# Designing a nanobody against bacterial HspQ

Target, the bacterial heat shock protein HspQ: MTAATRFSVGELVHHRKFGYRGVIVGVDPVFAGSDEWYEAVARSRPPRDQPWYHVLVDGDTHSTYVAERHLEADTSGVQIEHPDLGRYFDRFVNGRYGRGTGSRIH

Starting nanobody (VHH): QVQLVESGGGMVQPGGSLRLSCAASGFTYDSISESWVRRAPGKGPEWVSDIYVDDDTAYYADSVKGRFTISRDNAKNTLYLQMNSLKPEDTALYYCVKTFIRNNIPLLSWGQGTQVTVSS

Computed backbone of the complex, before any changes:
Amino acid sequence: MTAATRFSVGELVHHRKFGYRGVIVGVDPVFAGSDEWYEAVARSRPPRDQPWYHVLVDGDTHSTYVAERHLEADTSGVQIEHPDLGRYFDRFVNGRYGRGTGSRIH
Amino acid sequence: QVQLVESGGGMVQPGGSLRLSCAASGFTYDSISESWVRRAPGKGPEWVSDIYVDDDTAYYADSVKGRFTISRDNAKNTLYLQMNSLKPEDTALYYCVKTFIRNNIPLLSWGQGTQVTVSS
């Protein structure tokens, strides 16, 4: 049985604390990083037994790896800017990124 | 703009060895850690090794401990993963990842990955 996840690949999100927007490009049902990485970077000590997400950061060239509790859905419908978008998606429809036929991502 | 390019993947028989390389280019802040992450078909990512920039301390997942060695060449701005005694379970797309902290936000740069296939 896999854990229920709040978000899926292609969804727009924003970080509750830092306020950045992004798009989900990967979903882990539980924290998949190393113990050492968690100790070095996950300062708020979010739960490791809940979903963690790979997020492309709007207006940035980087991504984040973020626990579910830190994210909220972004309902703006506004596209993000990230140079790696085309590696994952080829369309943006109804506020969600996808792969297949549709609008091209700029 | 950091660009990470992995190389060194390929097909190898069980018990064989490969050495993966990750060349970094472009402007970057100093990373706090550099990592190899693999994704096997139908599975989520597994962080197989990290190296910490301040003291070169290395971490290995139990699944690879004793078989894989992470190292850095600062002159070439290149991260390596020496993979010995390879098993079919090591078949995956292997990514290079660099982690930075900016304004208290952990930020990651990912390469495109290099395929490793271990089969008899």

The site combines a target helix carrying Glu36, Trp37 and Val41 with a strand running from Ser63 to Tyr65 and several nearby loops. The binder's CDR2 meets the start of the helix, while its CDR3 reaches from the helix to the strand, also touching target Phe18, Tyr20, Asp60 and His62. Binder framework residues Trp47 and Trp110 add further contacts.

All structures here are predicted, and every verdict on binding is computed from them rather than measured. Each design is built on and compared with the reference, the best design so far, beginning with the starting nanobody. Numbering is sequential along each chain, not an antibody scheme, and residues belong to the binder unless marked as the target's.

## 1. F100L/L107V

In CDR3, Phe100 has no stable contact and Leu107 rests against target His62. How would F100L/L107V change engagement with the target?

Predicted engagement weakens. Val107 still meets target His62, Leu100 grazes it and Arg102 joins them, while Tyr59 leaves target Ser34. The smaller side chains may support the loop less well, though neither can be singled out.

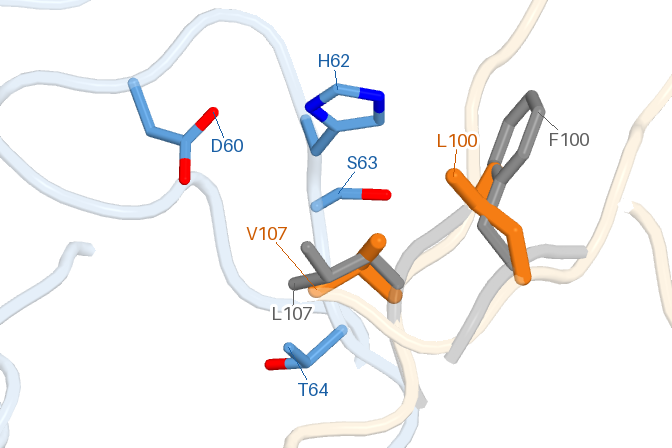
F100L/L107V near target Asp60, His62, Ser63 and Thr64, with old side chains gray, new ones orange and target residues blue. Each close-up shows one of several predicted models, with close polar atoms joined by dashes; only those that persist from model to model count as bonds in the text.

## 2. R102H/L108W

Arg102 forms a salt bridge with target Asp60. Leu108, also in CDR3, pairs backbone to backbone with target Ser63 and lies against target Thr64 and Tyr65. What does R102H/L108W do to binding?

Predicted binding falls sharply, and the binder cannot be placed reliably. Lost charge or excess bulk could be responsible.

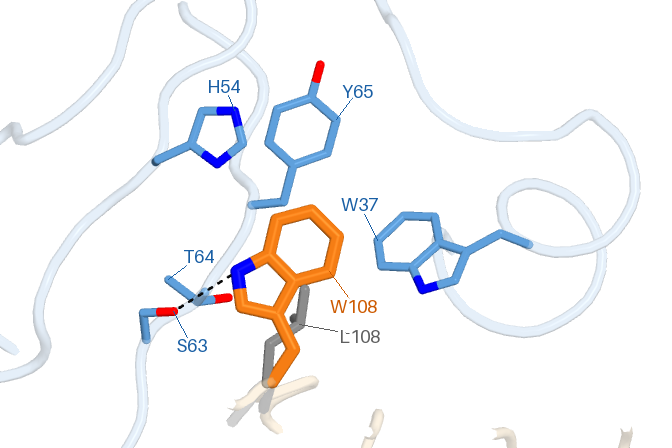
L108W with target Trp37, His54, Ser63, Thr64 and Tyr65.

## 3. Y52F/N104D

Tyr52 in CDR2 touches target Glu36 and hydrogen-bonds to the backbone of target Trp37. Asn104 in CDR3 brushes target Phe18 and Arg43. Does Y52F/N104D tighten or loosen the modelled complex?

It tightens the modelled complex and becomes the reference. Phe52 gives up the hydrogen bond but lies against target Glu36 and Ala40, while Asp104 only skims target Phe18. A less polar ring may suit this helix face, although either change could supply the gain.

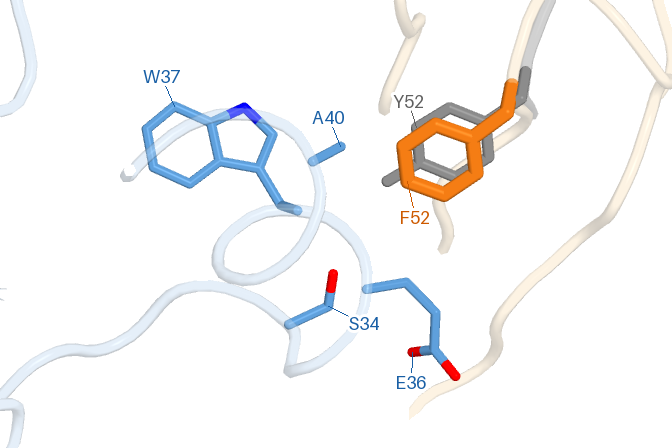
Y52F with target Ser34, Glu36, Trp37 and Ala40.

## 4. I32E/T99V

Ile32 in CDR1 lightly touches target Ala40 and Val41. Thr99 in CDR3 both hydrogen-bonds to and packs against target Trp37. How would I32E/T99V affect engagement?

Computed engagement is much weaker. Glu32 finds no lasting partner, Val99 meets target Trp37 and Val41 without the hydrogen bond, and Leu108 leaves target Thr64. The lost bond and a charge near a nonpolar patch may both contribute.

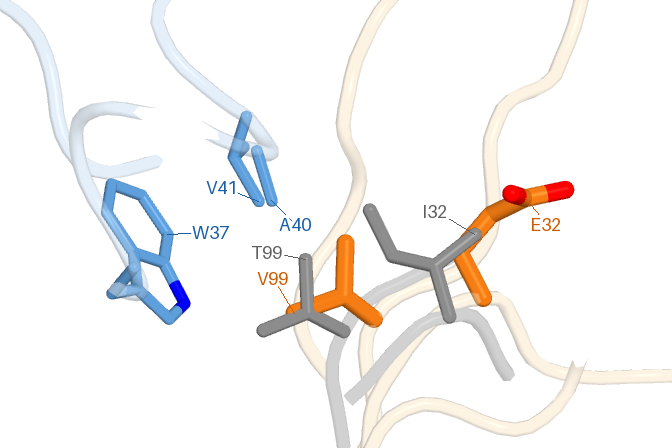
I32E/T99V with target Trp37, Ala40 and Val41.

## 5. T99I

Thr99 holds target Trp37 through both polar and nonpolar contact. What does T99I do to binding?

It greatly weakens predicted binding. Ile99 still lies against the tryptophan but has no hydroxyl, suggesting that extra hydrocarbon cannot replace the hydrogen bond.

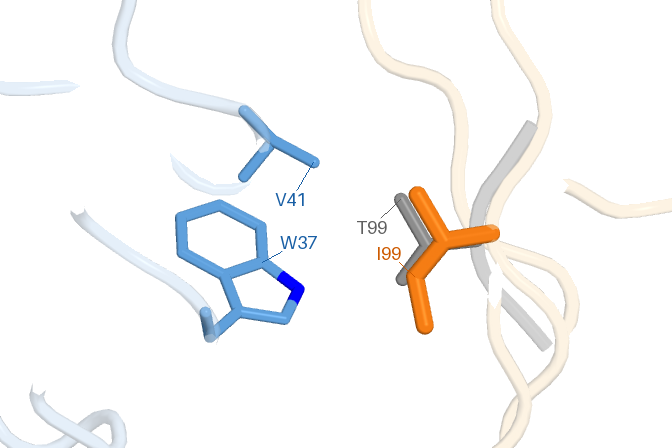
T99I with target Trp37 and Val41.

## 6. T99W/L107I

Thr99 bonds to target Trp37, and Leu107 leans on target His62. Does T99W/L107I tighten or loosen the complex?

The modelled complex loosens severely, leaving no trustworthy arrangement to inspect. Tryptophan may be too large for threonine's place, but there are no contacts to confirm this.

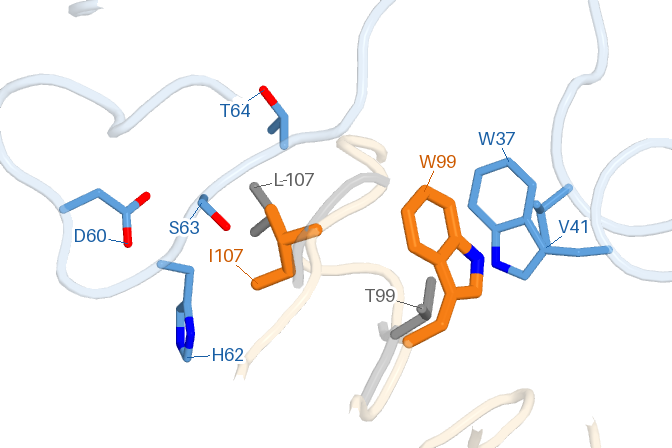
T99W/L107I with target Trp37, Val41, His62 and their neighbours.

## 7. T99V/L107Y

The same two positions face target Trp37 and His62, respectively. How would T99V/L107Y change engagement?

Predicted engagement drops steeply. Tyr107 spreads across target Val57, His62 and Thr64, and Val99 touches target Trp37 and Val41. The wider contact apparently fails to make up for the missing hydrogen bond.

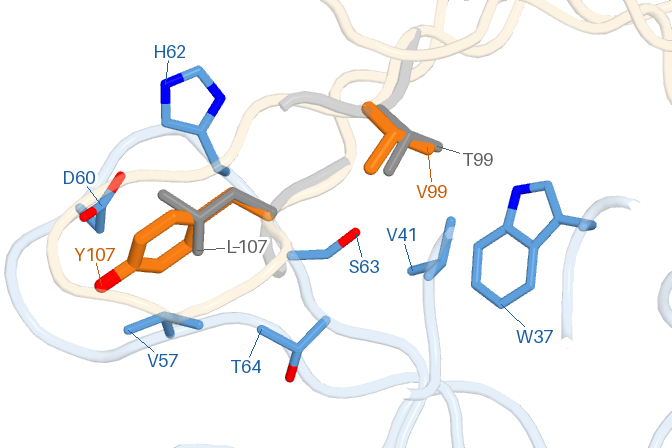
T99V/L107Y with target Trp37, Val41, Val57, His62 and Thr64.

## 8. T99V

Valine resembles Thr99 in shape but has a methyl in place of the hydroxyl that bonds to target Trp37. What does T99V alone do to binding?

It weakens predicted binding. Val99 contacts target Trp37 and Val41, so the lost bond is the likely cost. Designs 4 and 7 fare worse against the same reference, suggesting that I32E and L107Y each add a penalty alongside Val99.

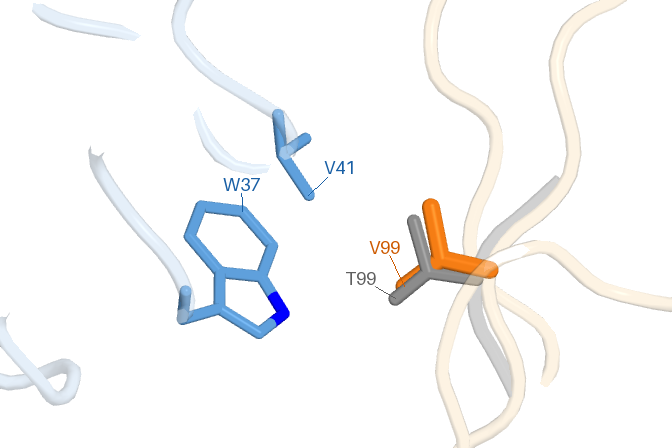
T99V with target Trp37 and Val41.

## 9. D50A

Asp50 in CDR2 hydrogen-bonds to target Ser34, just before the helix. Does D50A tighten or loosen the complex?

In the model, it loosens the complex greatly. Ala50 makes no stable contact, and Phe52 loses target Ala40. The aspartate probably both grips the serine and helps position CDR2 against the helix.

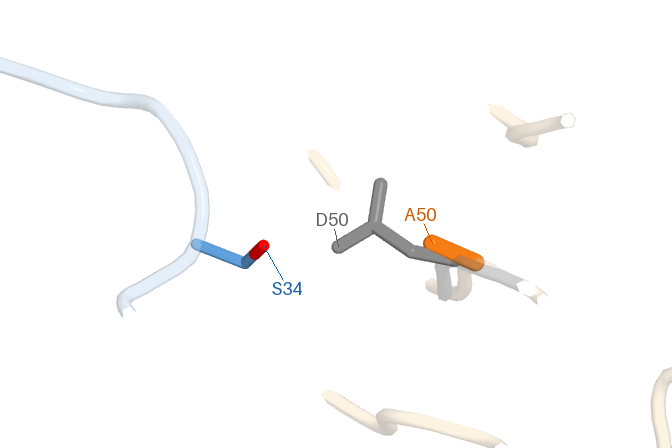
D50A with target Ser34.

## 10. D30S/T57K

Neither Asp30 in CDR1 nor Thr57 in CDR2 touches the target consistently. How would D30S/T57K alter engagement?

Predicted engagement strengthens, and this design becomes the reference. Neither new residue makes a stable contact. Elsewhere, Val2 reaches target His62, Trp47 trades target Gly33 and Trp37 for target Ser34, and Trp110 loses its hydrogen bond to target Ser63. These shifts do not clearly explain the gain; a more positive binder may suit the site's acidic residues.

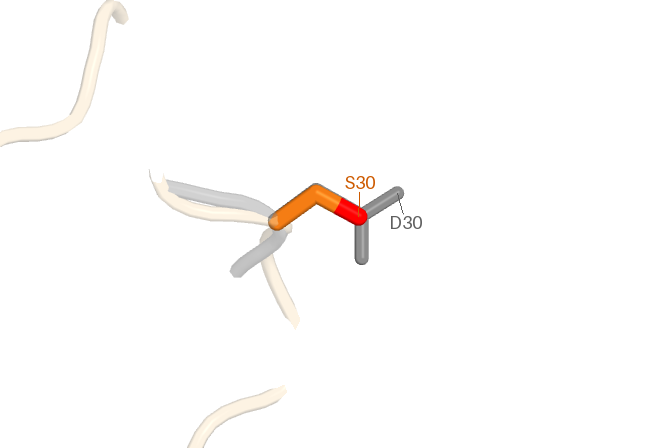
D30S, with no target residue close enough to be drawn.

## 11. I105T

Ile105 in CDR3 sits against the rings of target Phe18 and Tyr20. What does I105T do to binding?

Binding is predicted to weaken. Thr105 keeps only target Tyr20, so this aromatic patch seems to prefer a larger, nonpolar partner.

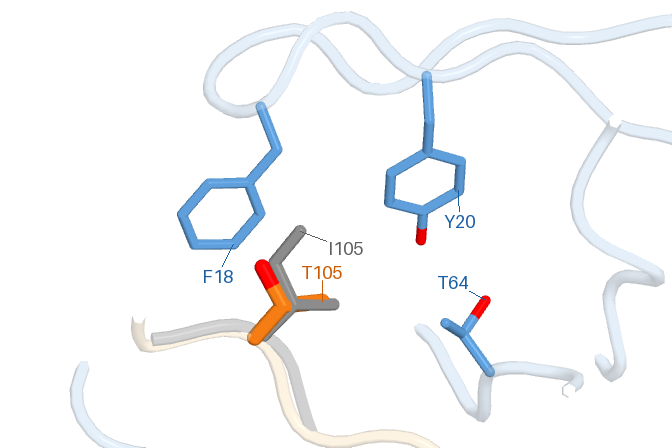
I105T with target Phe18, Tyr20 and Thr64.

## 12. T99S/L107I

Thr99 bonds to and rests on target Trp37, while Leu107 meets target His62. Does T99S/L107I tighten or loosen the complex?

The computed complex is much looser. Yet both new residues keep those interactions, and Ile101 gains target Val41. The contacts do not explain the loss.

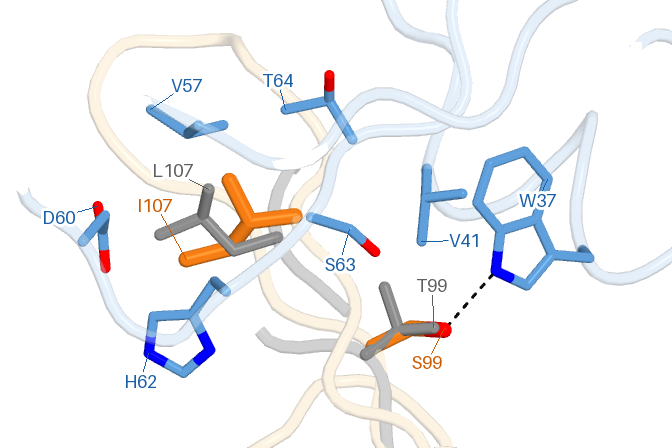
T99S/L107I with target Trp37, Val41, His62 and their neighbours.

## 13. I105V/L107I

Ile105 spans target Phe18 and Tyr20, and Leu107 touches target His62. How would I105V/L107I change engagement?

It weakens modelled engagement. Val105 retains only target Phe18, while Ile107 stays on target His62. The contacts of Val2, Trp47 and Trp110 that shifted in design 10 revert. As with threonine, a shorter residue at 105 reaches just one ring, which may account for part of the loss.

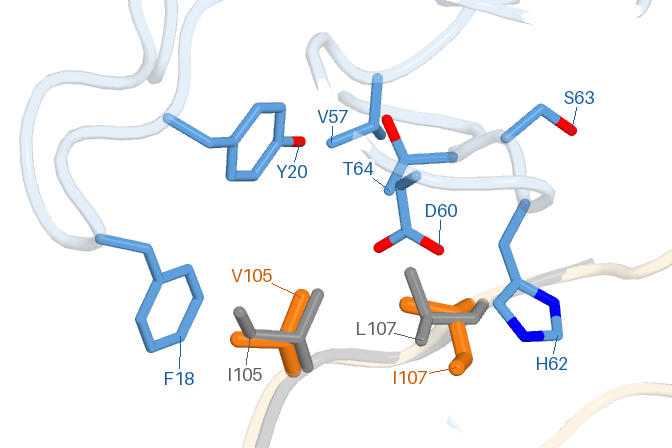
I105V/L107I with target Phe18, Tyr20, His62 and their neighbours.

## 14. S33L

Ser33 in CDR1 makes only glancing contact with target Trp37. What does S33L do to binding?

It strengthens predicted binding and is carried into the reference. Leu33 settles against target Trp37, and Trp47 regains target Gly33 and Trp37, although Val2 leaves target His62. Leucine probably helps by covering more of the tryptophan's nonpolar surface.

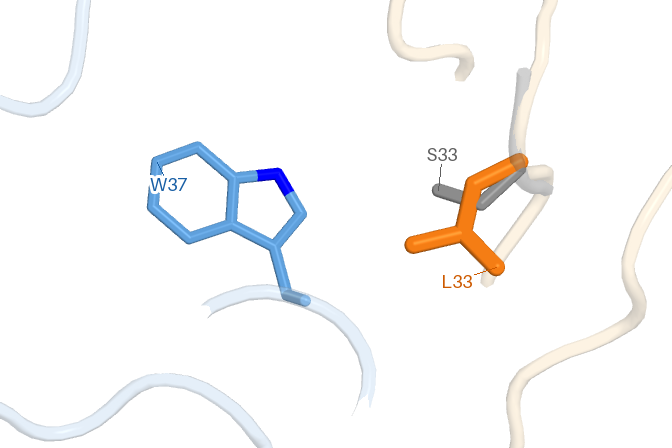
S33L with target Trp37.

## 15. D104M/L108Y

In the current reference, Asp104 forms a salt bridge with target Arg43. Leu108 bonds through its backbone to target Ser63 and touches target Thr64. Does D104M/L108Y tighten or loosen the complex?

It loosens the modelled complex markedly. Met104 merely grazes target Phe18, and Trp47 loses target Trp37. Tyr108 keeps the backbone pairing, hydrogen-bonds to target His54 and lies along target Ser63 to Tyr65. The lost salt bridge may outweigh these additions, or tyrosine's bulk may itself be costly.

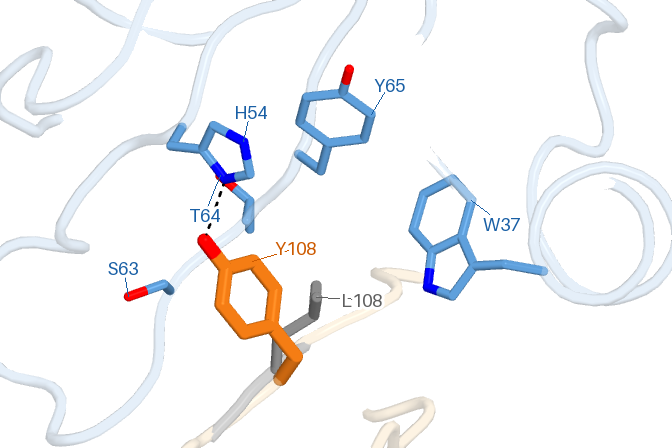
L108Y with target Trp37, His54, Ser63, Thr64 and Tyr65.

## 16. T99S

Thr99 has both a hydroxyl and a methyl group beside its partner, target Trp37. How would T99S alone, which removes the methyl, affect engagement?

Engagement is expected to weaken. Ser99 keeps the hydrogen bond but no longer packs against the ring. New contacts from Arg39 to target His106 and from Asp50 to target Glu36 do not compensate. Together with T99V, this suggests that both of threonine's groups matter.

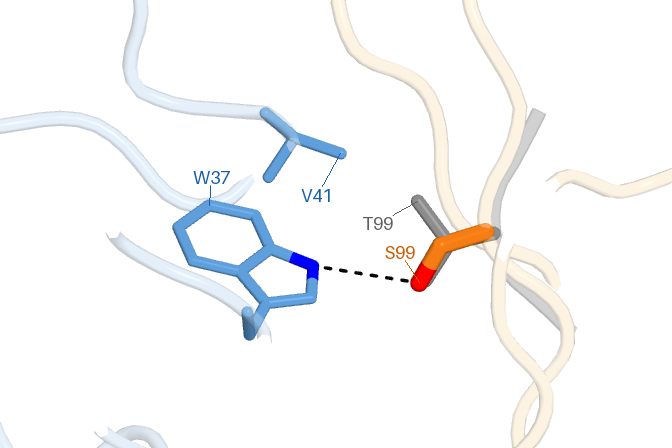
T99S with target Trp37 and Val41.

## 17. L33W/L107N

Leu33 rests on target Trp37, and Leu107 on target His62. What does L33W/L107N do to binding?

Predicted binding is far weaker. Trp33 covers target Glu36, Trp37 and Ala40, but Asn107 only skims target His62 to Thr64. Tyr29 loses a hydrogen bond to target His62, and Trp47 leaves target Gly33 and Ser34. Crowding at the helix and poorer packing around the histidine are both plausible causes.

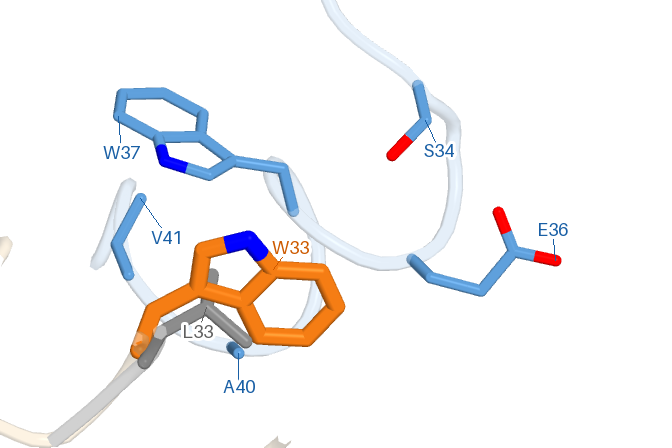
L33W with target Ser34, Glu36, Trp37, Ala40 and Val41.

## 18. T99F/I105Y

Thr99 bonds to target Trp37, while Ile105 bridges target Phe18 and Tyr20. Does T99F/I105Y tighten or loosen the complex?

The predicted complex loosens substantially. Tyr105 keeps both rings and adds target Thr64, Leu108 gains target Tyr65, and Gln112 bonds to target Arg87. Phe99 touches target Trp37 without a hydrogen bond, and Trp47 loses that residue. Disruption there would fit the other results at 99, but the effect of Tyr105 is not isolated.

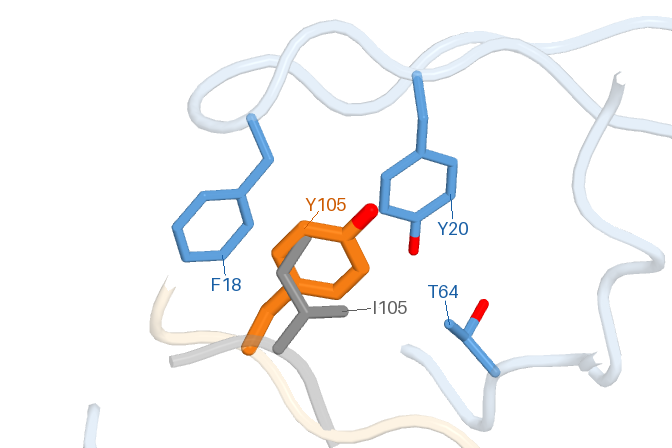
I105Y with target Phe18, Tyr20 and Thr64.

## 19. T99L/P106V

Thr99 engages target Trp37, and Pro106 in CDR3 sits against target Val41. How would T99L/P106V change engagement?

Computed engagement weakens greatly. Leu99 contacts target Trp37 and Val41, Val106 keeps target Val41, and Leu108 loses target Thr64. The hydrogen bond at 99 is again missing, and removing proline may also make the loop less rigid.

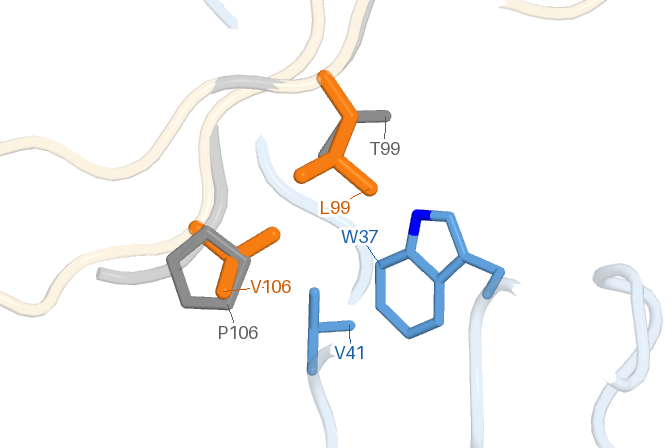
T99L/P106V with target Trp37 and Val41.

## The final design

Design 14 is the best overall. It carries D30S/S33L/Y52F/T57K/N104D, has a confidently modelled interface and is predicted to bind far better than the starting nanobody.

Final sequence: QVQLVESGGGMVQPGGSLRLSCAASGFTYSSILESWVRRAPGKGPEWVSDIFVDDDKAYYADSVKGRFTISRDNAKNTLYLQMNSLKPEDTALYYCVKTFIRNDIPLLSWGQGTQVTVSS

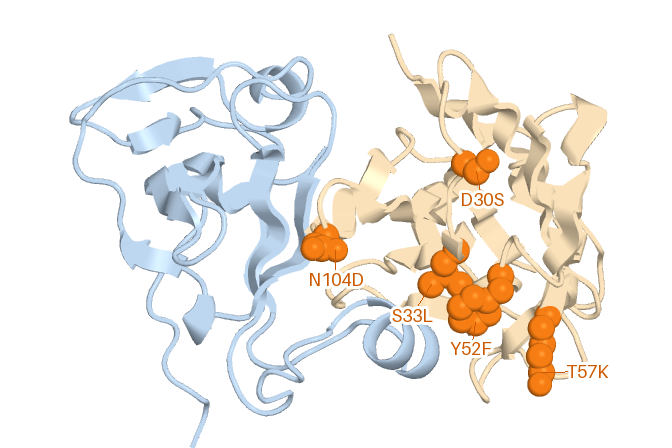
The whole final complex, with the target pale blue, the binder pale orange and side chains that differ from the start as orange spheres.

## What HspQ wants from a binder

The predictions favor a close fit around target Trp37: threonine at 99 for both hydrogen bonding and packing, leucine at 33 for nonpolar cover, and Trp47 alongside. Nearby, they favor Asp50 bonded to target Ser34, and the best design lays Phe52 against target Glu36 and Ala40.

Along CDR3, they favor isoleucine at 105, long and nonpolar enough to span target Phe18 and Tyr20. The best model also has Pro106 on target Val41, Leu107 on target His62, Leu108 paired with the backbone of target Ser63, and salt bridges from Arg102 to target Asp60 and from Asp104 to target Arg43. Those five positions change only in pairs with others, so their individual preferences are less certain, as is the benefit of Ser30 and Lys57.

The predictions argue against replacing Thr99, removing the polar group at 50 or shortening Ile105. They also suggest caution with any replacement of Leu107 and with large aromatics at 108. A bigger side chain often touches more of this target without improving predicted binding, especially when the same design gives up a hydrogen bond or salt bridge.